# Side-chain swaps in a minibinder against an Nmd3 N-terminal domain-containing protein

The target is an Nmd3 N-terminal domain-containing protein from a Candidatus Woesearchaeota archaeon.

Target sequence: MTIYTKNQYYEAIFQLRPKNDEILNLIYGYIENDKAFISKEIHKKFGVDLYLSSKKTAVNISRKLKKRYKGEIKLSRKLYSVDRMTSKRLWRVTVLFRLNET

Starting binder sequence: QKLKKLFKKYNKRDFLLYLEELFRLYNGGEDGDISLSTIKKIFKKYFGEPLDDELALEFFELLIDLIDKDEDVEEFFKKQ

A model of the two together, with the target as the first chain:
Amino acid sequence: MTIYTKNQYYEAIFQLRPKNDEILNLIYGYIENDKAFISKEIHKKFGVDLYLSSKKTAVNISRKLKKRYKGEIKLSRKLYSVDRMTSKRLWRVTVLFRLNET
Amino acid sequence: QKLKKLFKKYNKRDFLLYLEELFRLYNGGEDGDISLSTIKKIFKKYFGEPLDDELALEFFELLIDLIDKDEDVEEFFKKQ
């Protein structure tokens, strides 16, 4: 039996481009309200990557941001692993939100 | 979901073709991807009408669900 820990588990990566502290603070609130968590956070000069416990939350963040900001959303996927016990494919999803320039 | 109402509005064969094109883009190759604007653009190509952001995001969730369940578009459509 594989036991996942909170610090290592993720289903999705949410990418915010470019960096924006106001929007990042909103994203933290959305994640908390969804009862999801961030297992890893990477800050780059050009943006922020949030490793999220939930694919649904990653899409929900994009939904809420799109209502408030002009931007583009891109969905991508990659095979992460195959569960040895069930042979089920486990997919990693990336959701990119790219803000439009004003 | 809200997509069921949309499925009733348009020809089923045209919707099957639309979903297959979206799935081909998202499930294509090792690094398939699809943007929200592409979903809306292809929808307008097939149906001549704009698709709002909320319904376009429902298609994102559908694509994720289809891949997670290892379900093809035709099997999904039979359940509708």

All structures and effects described here are computed, not measured, and real binding may differ.

## D31E/F60Y

In mutant D31E/F60Y, predicted target binding is greatly diminished relative to the starting design, which remains the incumbent. Loop residue 31 gains a contact with target K78. In helix 4, Y60 meets target I73 and L75 as F60 did, but brings a hydroxyl to this nonpolar patch, possibly at a cost. Binder S37 also loses its hydrogen bonds to target E72.

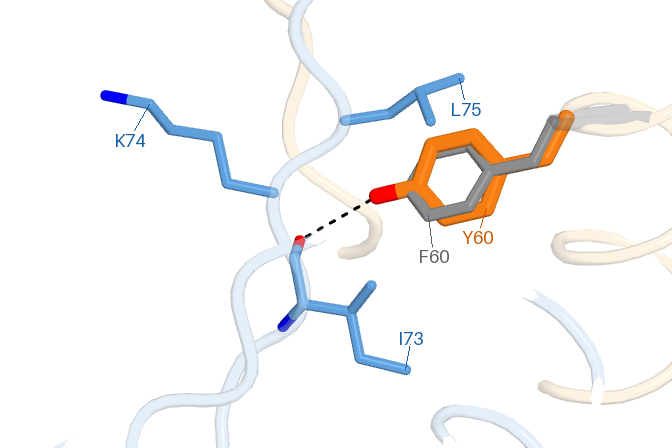
F60Y beside target I73, K74 and L75, with the old side chain in gray, the new one in orange and target residues in blue. In every panel, a dashed line is a polar contact in that particular model; the text counts only contacts that most of the models share.

## Y26F/L57E

Y26F/L57E appears to impair modelled binding severely. In helix 2, F26 still rests against target L75, S76 and R77, but the backbones of binder N27 and G29 lose their hydrogen bonds to R77. In helix 4, L57 lay against target R63, whereas E57 finds no stable partner despite its complementary charge. Either swap could be responsible.

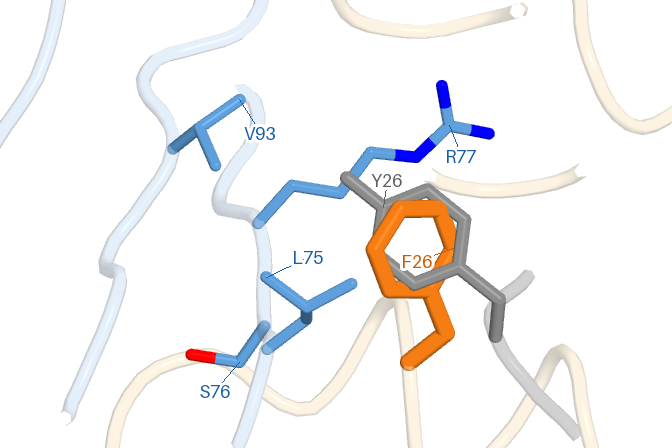
Y26F with target L75, S76, R77 and V93.

## F60M/I67T

With F60M/I67T, the binder is predicted to hold the target more tightly, and this variant becomes the incumbent. Both helix 4 positions keep their partners: M60 touches target I73 and L75, and T67 touches target W91. The backbone of binder E30 gains a hydrogen bond to target R77. Flexible methionine may fit the nonpolar patch better than a rigid ring, although its effect is not isolated.

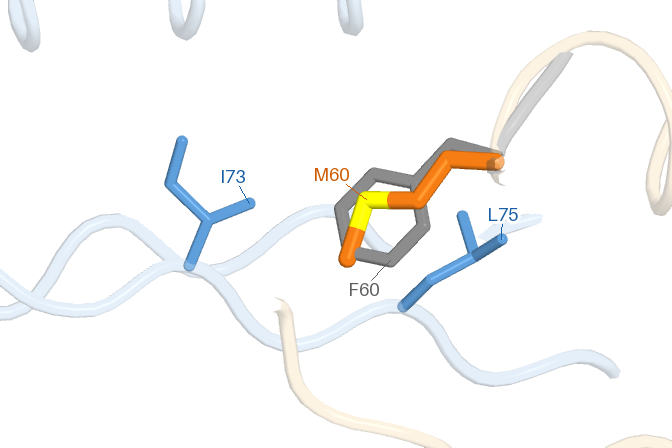
F60M with target I73 and L75.

## E54Q/M60I

Against the target, the E54Q/M60I form is predicted to perform worse than the incumbent. In helix 4, neutral Q54 trades a salt bridge with target R63 for a hydrogen bond and a contact with target K67. The shorter, branched I60 reaches target L75 but no longer I73. A new salt bridge from binder D53 to target K66 apparently does not make up for these losses.

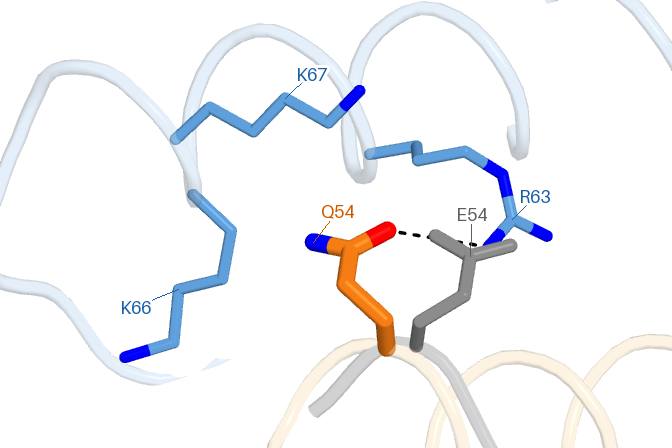
E54Q with target R63, K66 and K67.

## G29Q/I34E

Mutant G29Q/I34E shows sharply diminished binding in the model. Loop residue 29 keeps its backbone hydrogen bond to target R77, and strand residue 34 still pairs with the backbone of target L75. Only the contact between binder I64 and target V93 disappears, which hardly explains so large a drop. A carboxylate near nonpolar L75 may be unfavorable, or the loop may need glycine's flexibility.

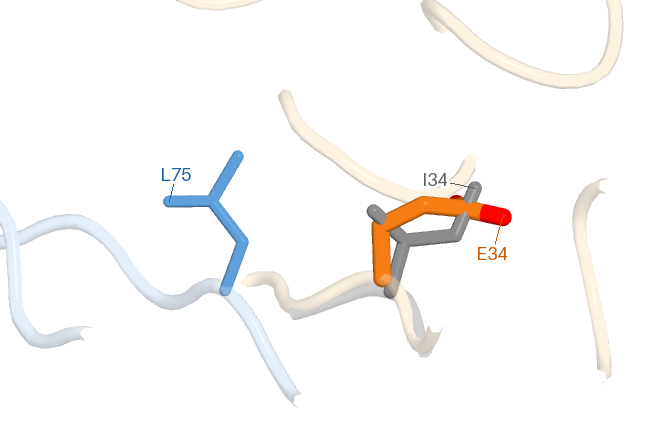
I34E beside target L75.

## N27E/D53Y

N27E/D53Y appears to impair predicted binding. At the end of helix 2, the N27 side chain hydrogen-bonds to target R77, whereas E27 bonds through its backbone and forms no salt bridge. Binder E30 also loses its bond to R77. In helix 4, Y53 stays against target K66 but lacks the negative charge that plausibly suits a lysine neighbor.

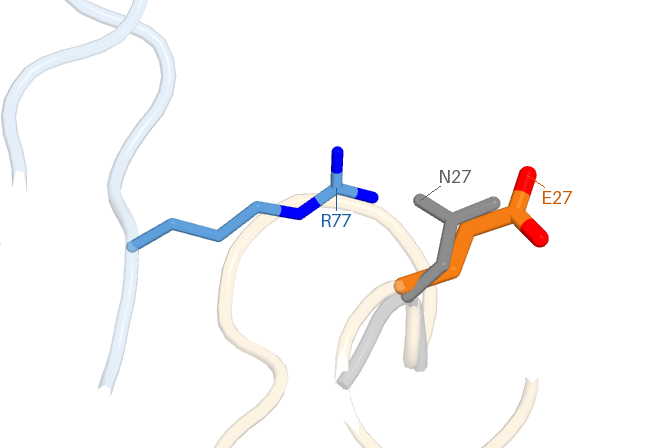
N27E beside target R77.

## D33S/L57I

Modelled binding is tighter with D33S/L57I, and both swaps pass into the new incumbent. On the binder strand, S33 stays against target K74 and S76 but gives up the salt bridge to K74, which therefore seems dispensable. I57 retains the contact with target R63 and also reaches I73, while binder L36 gains a contact with target K66. Closer packing in this region may account for the gain.

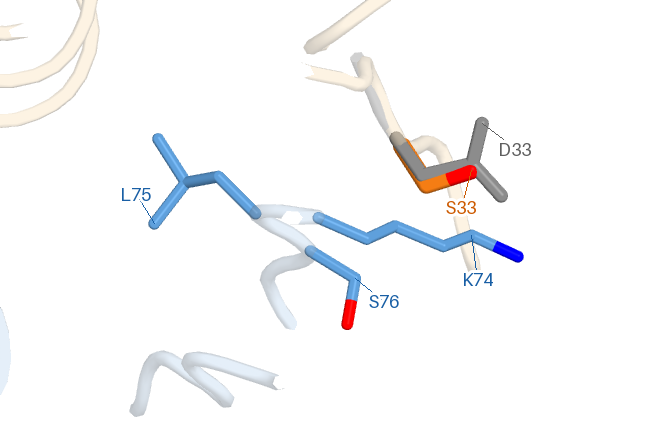
D33S with target K74, L75 and S76.

## Y26K/D68S

The Y26K/D68S form is expected to perform worse against the target than the incumbent. The Y26 ring lay along target L75, S76 and R77, but K26 makes no lasting contact, perhaps because its charge is poorly suited to a site beside arginine. In helix 4, S68 still touches target K55 but cannot form the salt bridge that D68 made.

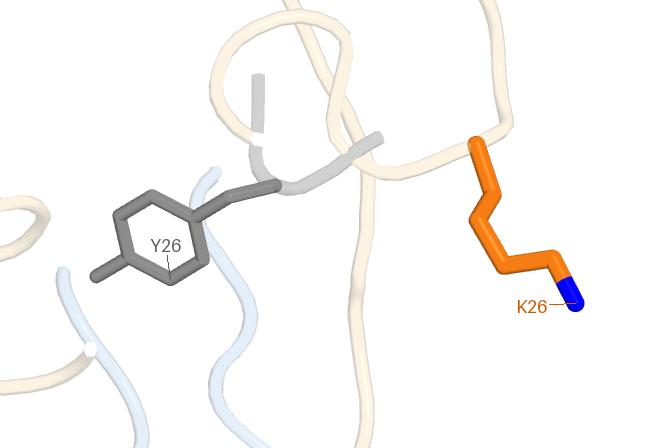
Y26K, with the old binder overlaid on the new pose and no target residue close enough to be drawn.

## S35T/Y46H

In mutant S35T/Y46H, predicted binding is essentially preserved, and the incumbent stays. On the strand, T35 keeps the contact with target E72 and adds one with K74, so there seems to be room for an extra methyl group. Position 46, in helix 3, has no consistent target contact with either side chain.

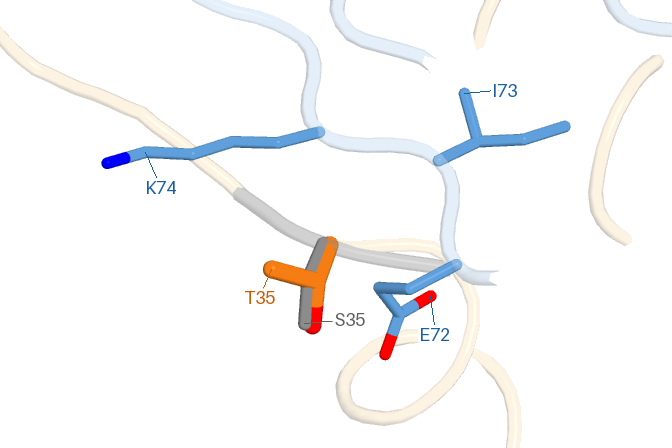
S35T with target E72, I73 and K74.

## N27Y/T67S

N27Y/T67S appears to weaken binding in the prediction. Y27 lies against target R77 and keeps its backbone bond, but the side-chain hydrogen bond is gone, as are the bonds from binder G29 and E30 to R77. S67, lacking threonine's methyl group, only grazes target W91 and R77. Either loosened site could contribute.

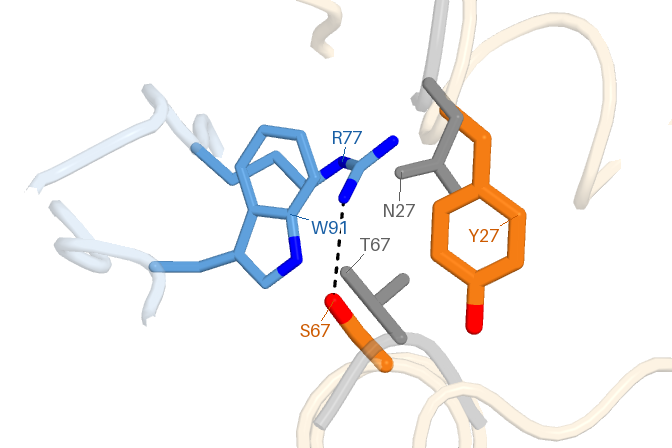
N27Y and T67S with target R77 and W91.

## D53F/D68E

With D53F/D68E, the binder is predicted to hold the target more loosely. F53 spreads across target R63, K66 and K67, but removes an acid from this basic patch. The longer E68 preserves the salt bridge to target K55. Binder I57 loses target I73, and binder L36 loses its backbone bond to target E72, suggesting that the wider contact comes at the expense of the neighboring fit.

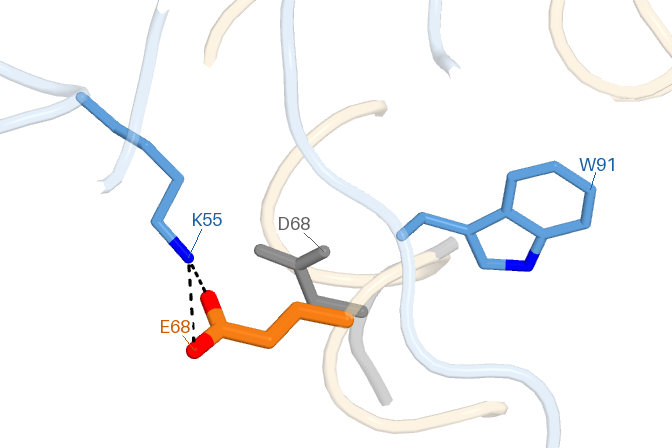
D68E with target K55 and W91.

## N27D/G32Y

Against the target, the N27D/G32Y form falls below the incumbent in the model. D27 forms a salt bridge with target R77, and loop residue 32, previously at the fringe of the interface, now bonds to the R77 backbone. However, binder G29 and E30 lose their bonds to R77, and binder I64 loses target V93. The original loop arrangement may be worth more than the added charge pair.

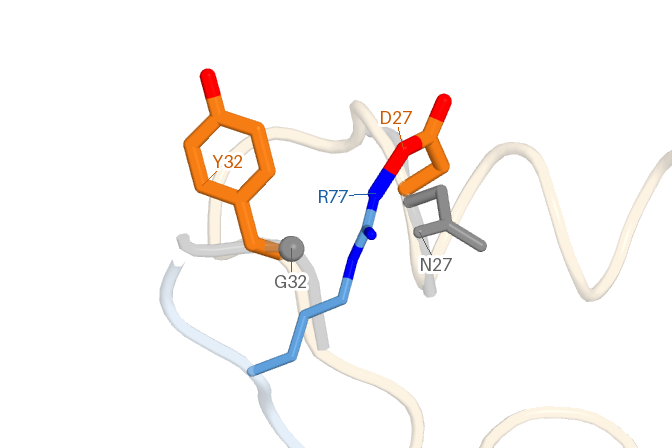
G32Y and N27D beside target R77.

## L36Y/D68E

Mutant L36Y/D68E has diminished predicted binding. At the start of helix 3, Y36 keeps leucine's contacts with target K66 and I73 and its backbone pairing with I73, but loses the backbone bond to target E72. E68 again maintains the salt bridge to target K55. The ring may be too bulky here, though a cost from the longer acid cannot be excluded.

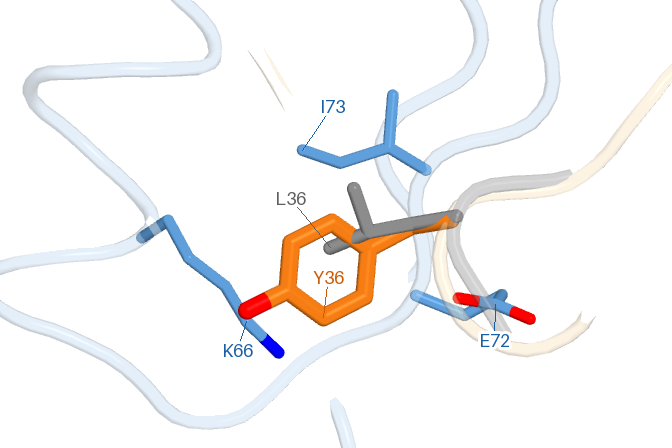
L36Y with target K66, E72 and I73.

## K12R/D31E

K12R/D31E appears to have no real effect on modelled binding and is not carried forward. Both swaps conserve charge. Position 12, in helix 2, does not engage the target, and residue 31 only brushes target R77 before and after. This tolerance points to F60Y as the likelier cause of the drop with D31E/F60Y, although the background differs.

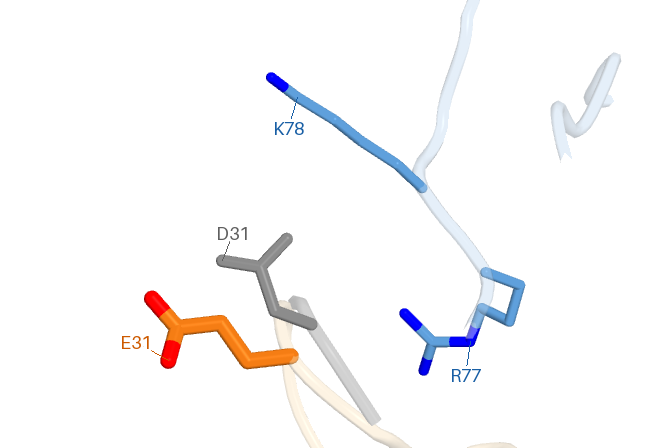
D31E with target R77 and K78.

## Y26F/I57L

Predicted binding is looser with Y26F/I57L. F26 keeps the ring's contacts with target L75, S76 and R77, yet the backbones of binder residues 26, 27, 29 and 30 all lose hydrogen bonds to R77. Both Y26F variants disturb this network, so the hydroxyl may help position it indirectly. Restoring L57 keeps the contact with target R63 but forfeits I73.

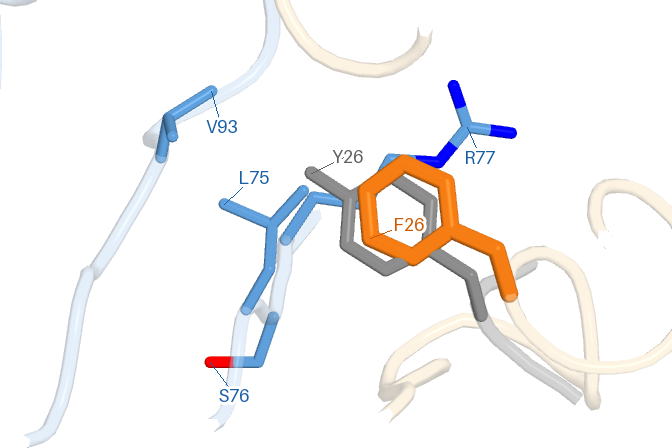
Y26F with target L75, S76, R77 and V93.

## I57T/E61Q

Against the target, the I57T/E61Q form is predicted to perform on a par with the incumbent, which is retained. T57 loses target I73 but adds a hydrogen bond to R63. In the same helix, Q61 gives up its target V59 contact and R63 salt bridge and touches K56 instead. New salt bridges, from binder E58 to target R63 and binder D53 to target K66, may compensate.

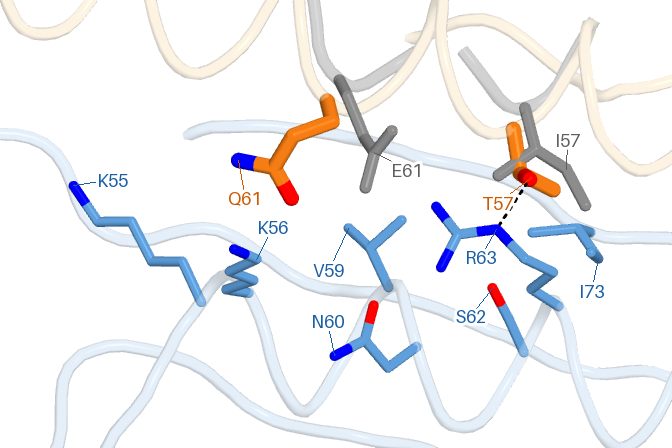
I57T and E61Q with target K55, K56, V59, N60, S62, R63 and I73.

## N27K/D68A

In mutant N27K/D68A, computed binding is diminished. K27 places a positive charge against target R77 and keeps its backbone bond, but the side-chain bond and those from binder G29 and E30 are lost. A68 gives up the salt bridge and scarcely reaches target K55, while binder T67 loses target W91. Both swaps plausibly suit this basic surface less well.

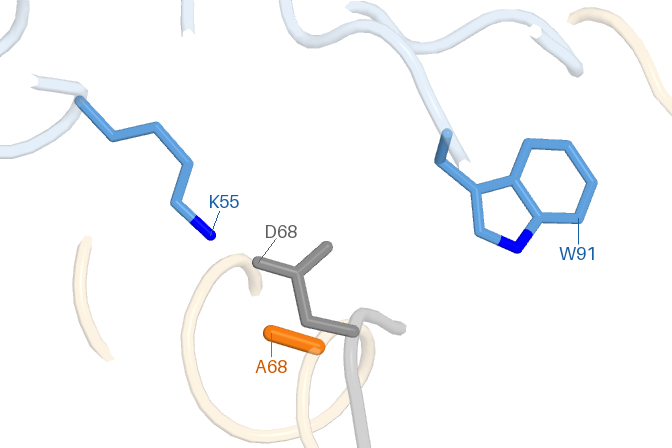
D68A with target K55 and W91.

## The final design

The best design overall carries D33S/L57I/F60M/I67T. It is predicted to bind far better than the starting design, and its interface is modelled with confidence.

Final binder sequence: QKLKKLFKKYNKRDFLLYLEELFRLYNGGEDGSISLSTIKKIFKKYFGEPLDDELAIEFMELLIDLTDKDEDVEEFFKKQ

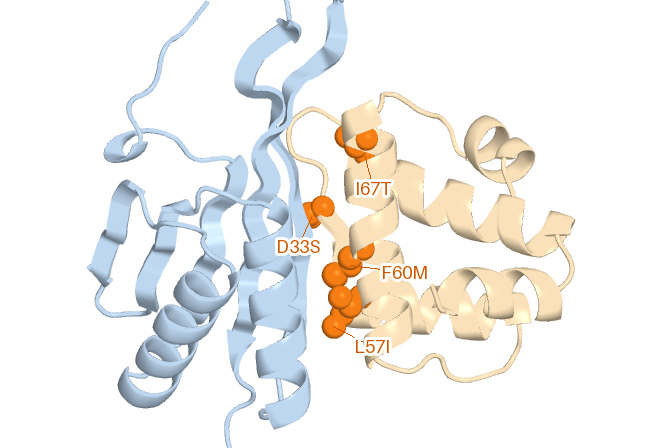
The final complex, with the target in pale blue, the binder in pale orange and side chains that differ from the start as orange spheres.

## What the predictions favor

Because every variant combines two swaps, preferences at single positions are inferences.

The predictions favor a binder that pairs with the target's E72–R77 strand, through backbone bonds from binder I34 to L75 and binder L36 to I73, with binder S37 bonding to E72. Position 33 needs no acid, and position 35 accepts serine or threonine.

Target R77 is best served by binder Y26 and N27, followed by a glycine-containing loop that offers the backbones of residues 29 and 30. Every variant replacing Y26 or N27 fares worse, even when it adds a salt bridge.

The nonpolar patch at target I73, L75 and V93 favors aliphatic side chains: binder L36, I57, M60 and I64. Threonine is tolerated at 57 alongside E61Q, and at 67 it keeps a contact with target W91 that serine largely loses.

The surrounding basic residues favor acids, with binder D53 near target K66, E54 and E61 at R63, D68 at K55 and D70 at R89. E61 appears replaceable when another acid reaches R63.

The predictions argue against glutamate at binder positions 34 and 57, lysine at 26 and 27, tyrosine or isoleucine at 60, aromatic rings at 36 and 53, and replacing D68 or the loop glycines 29 and 32.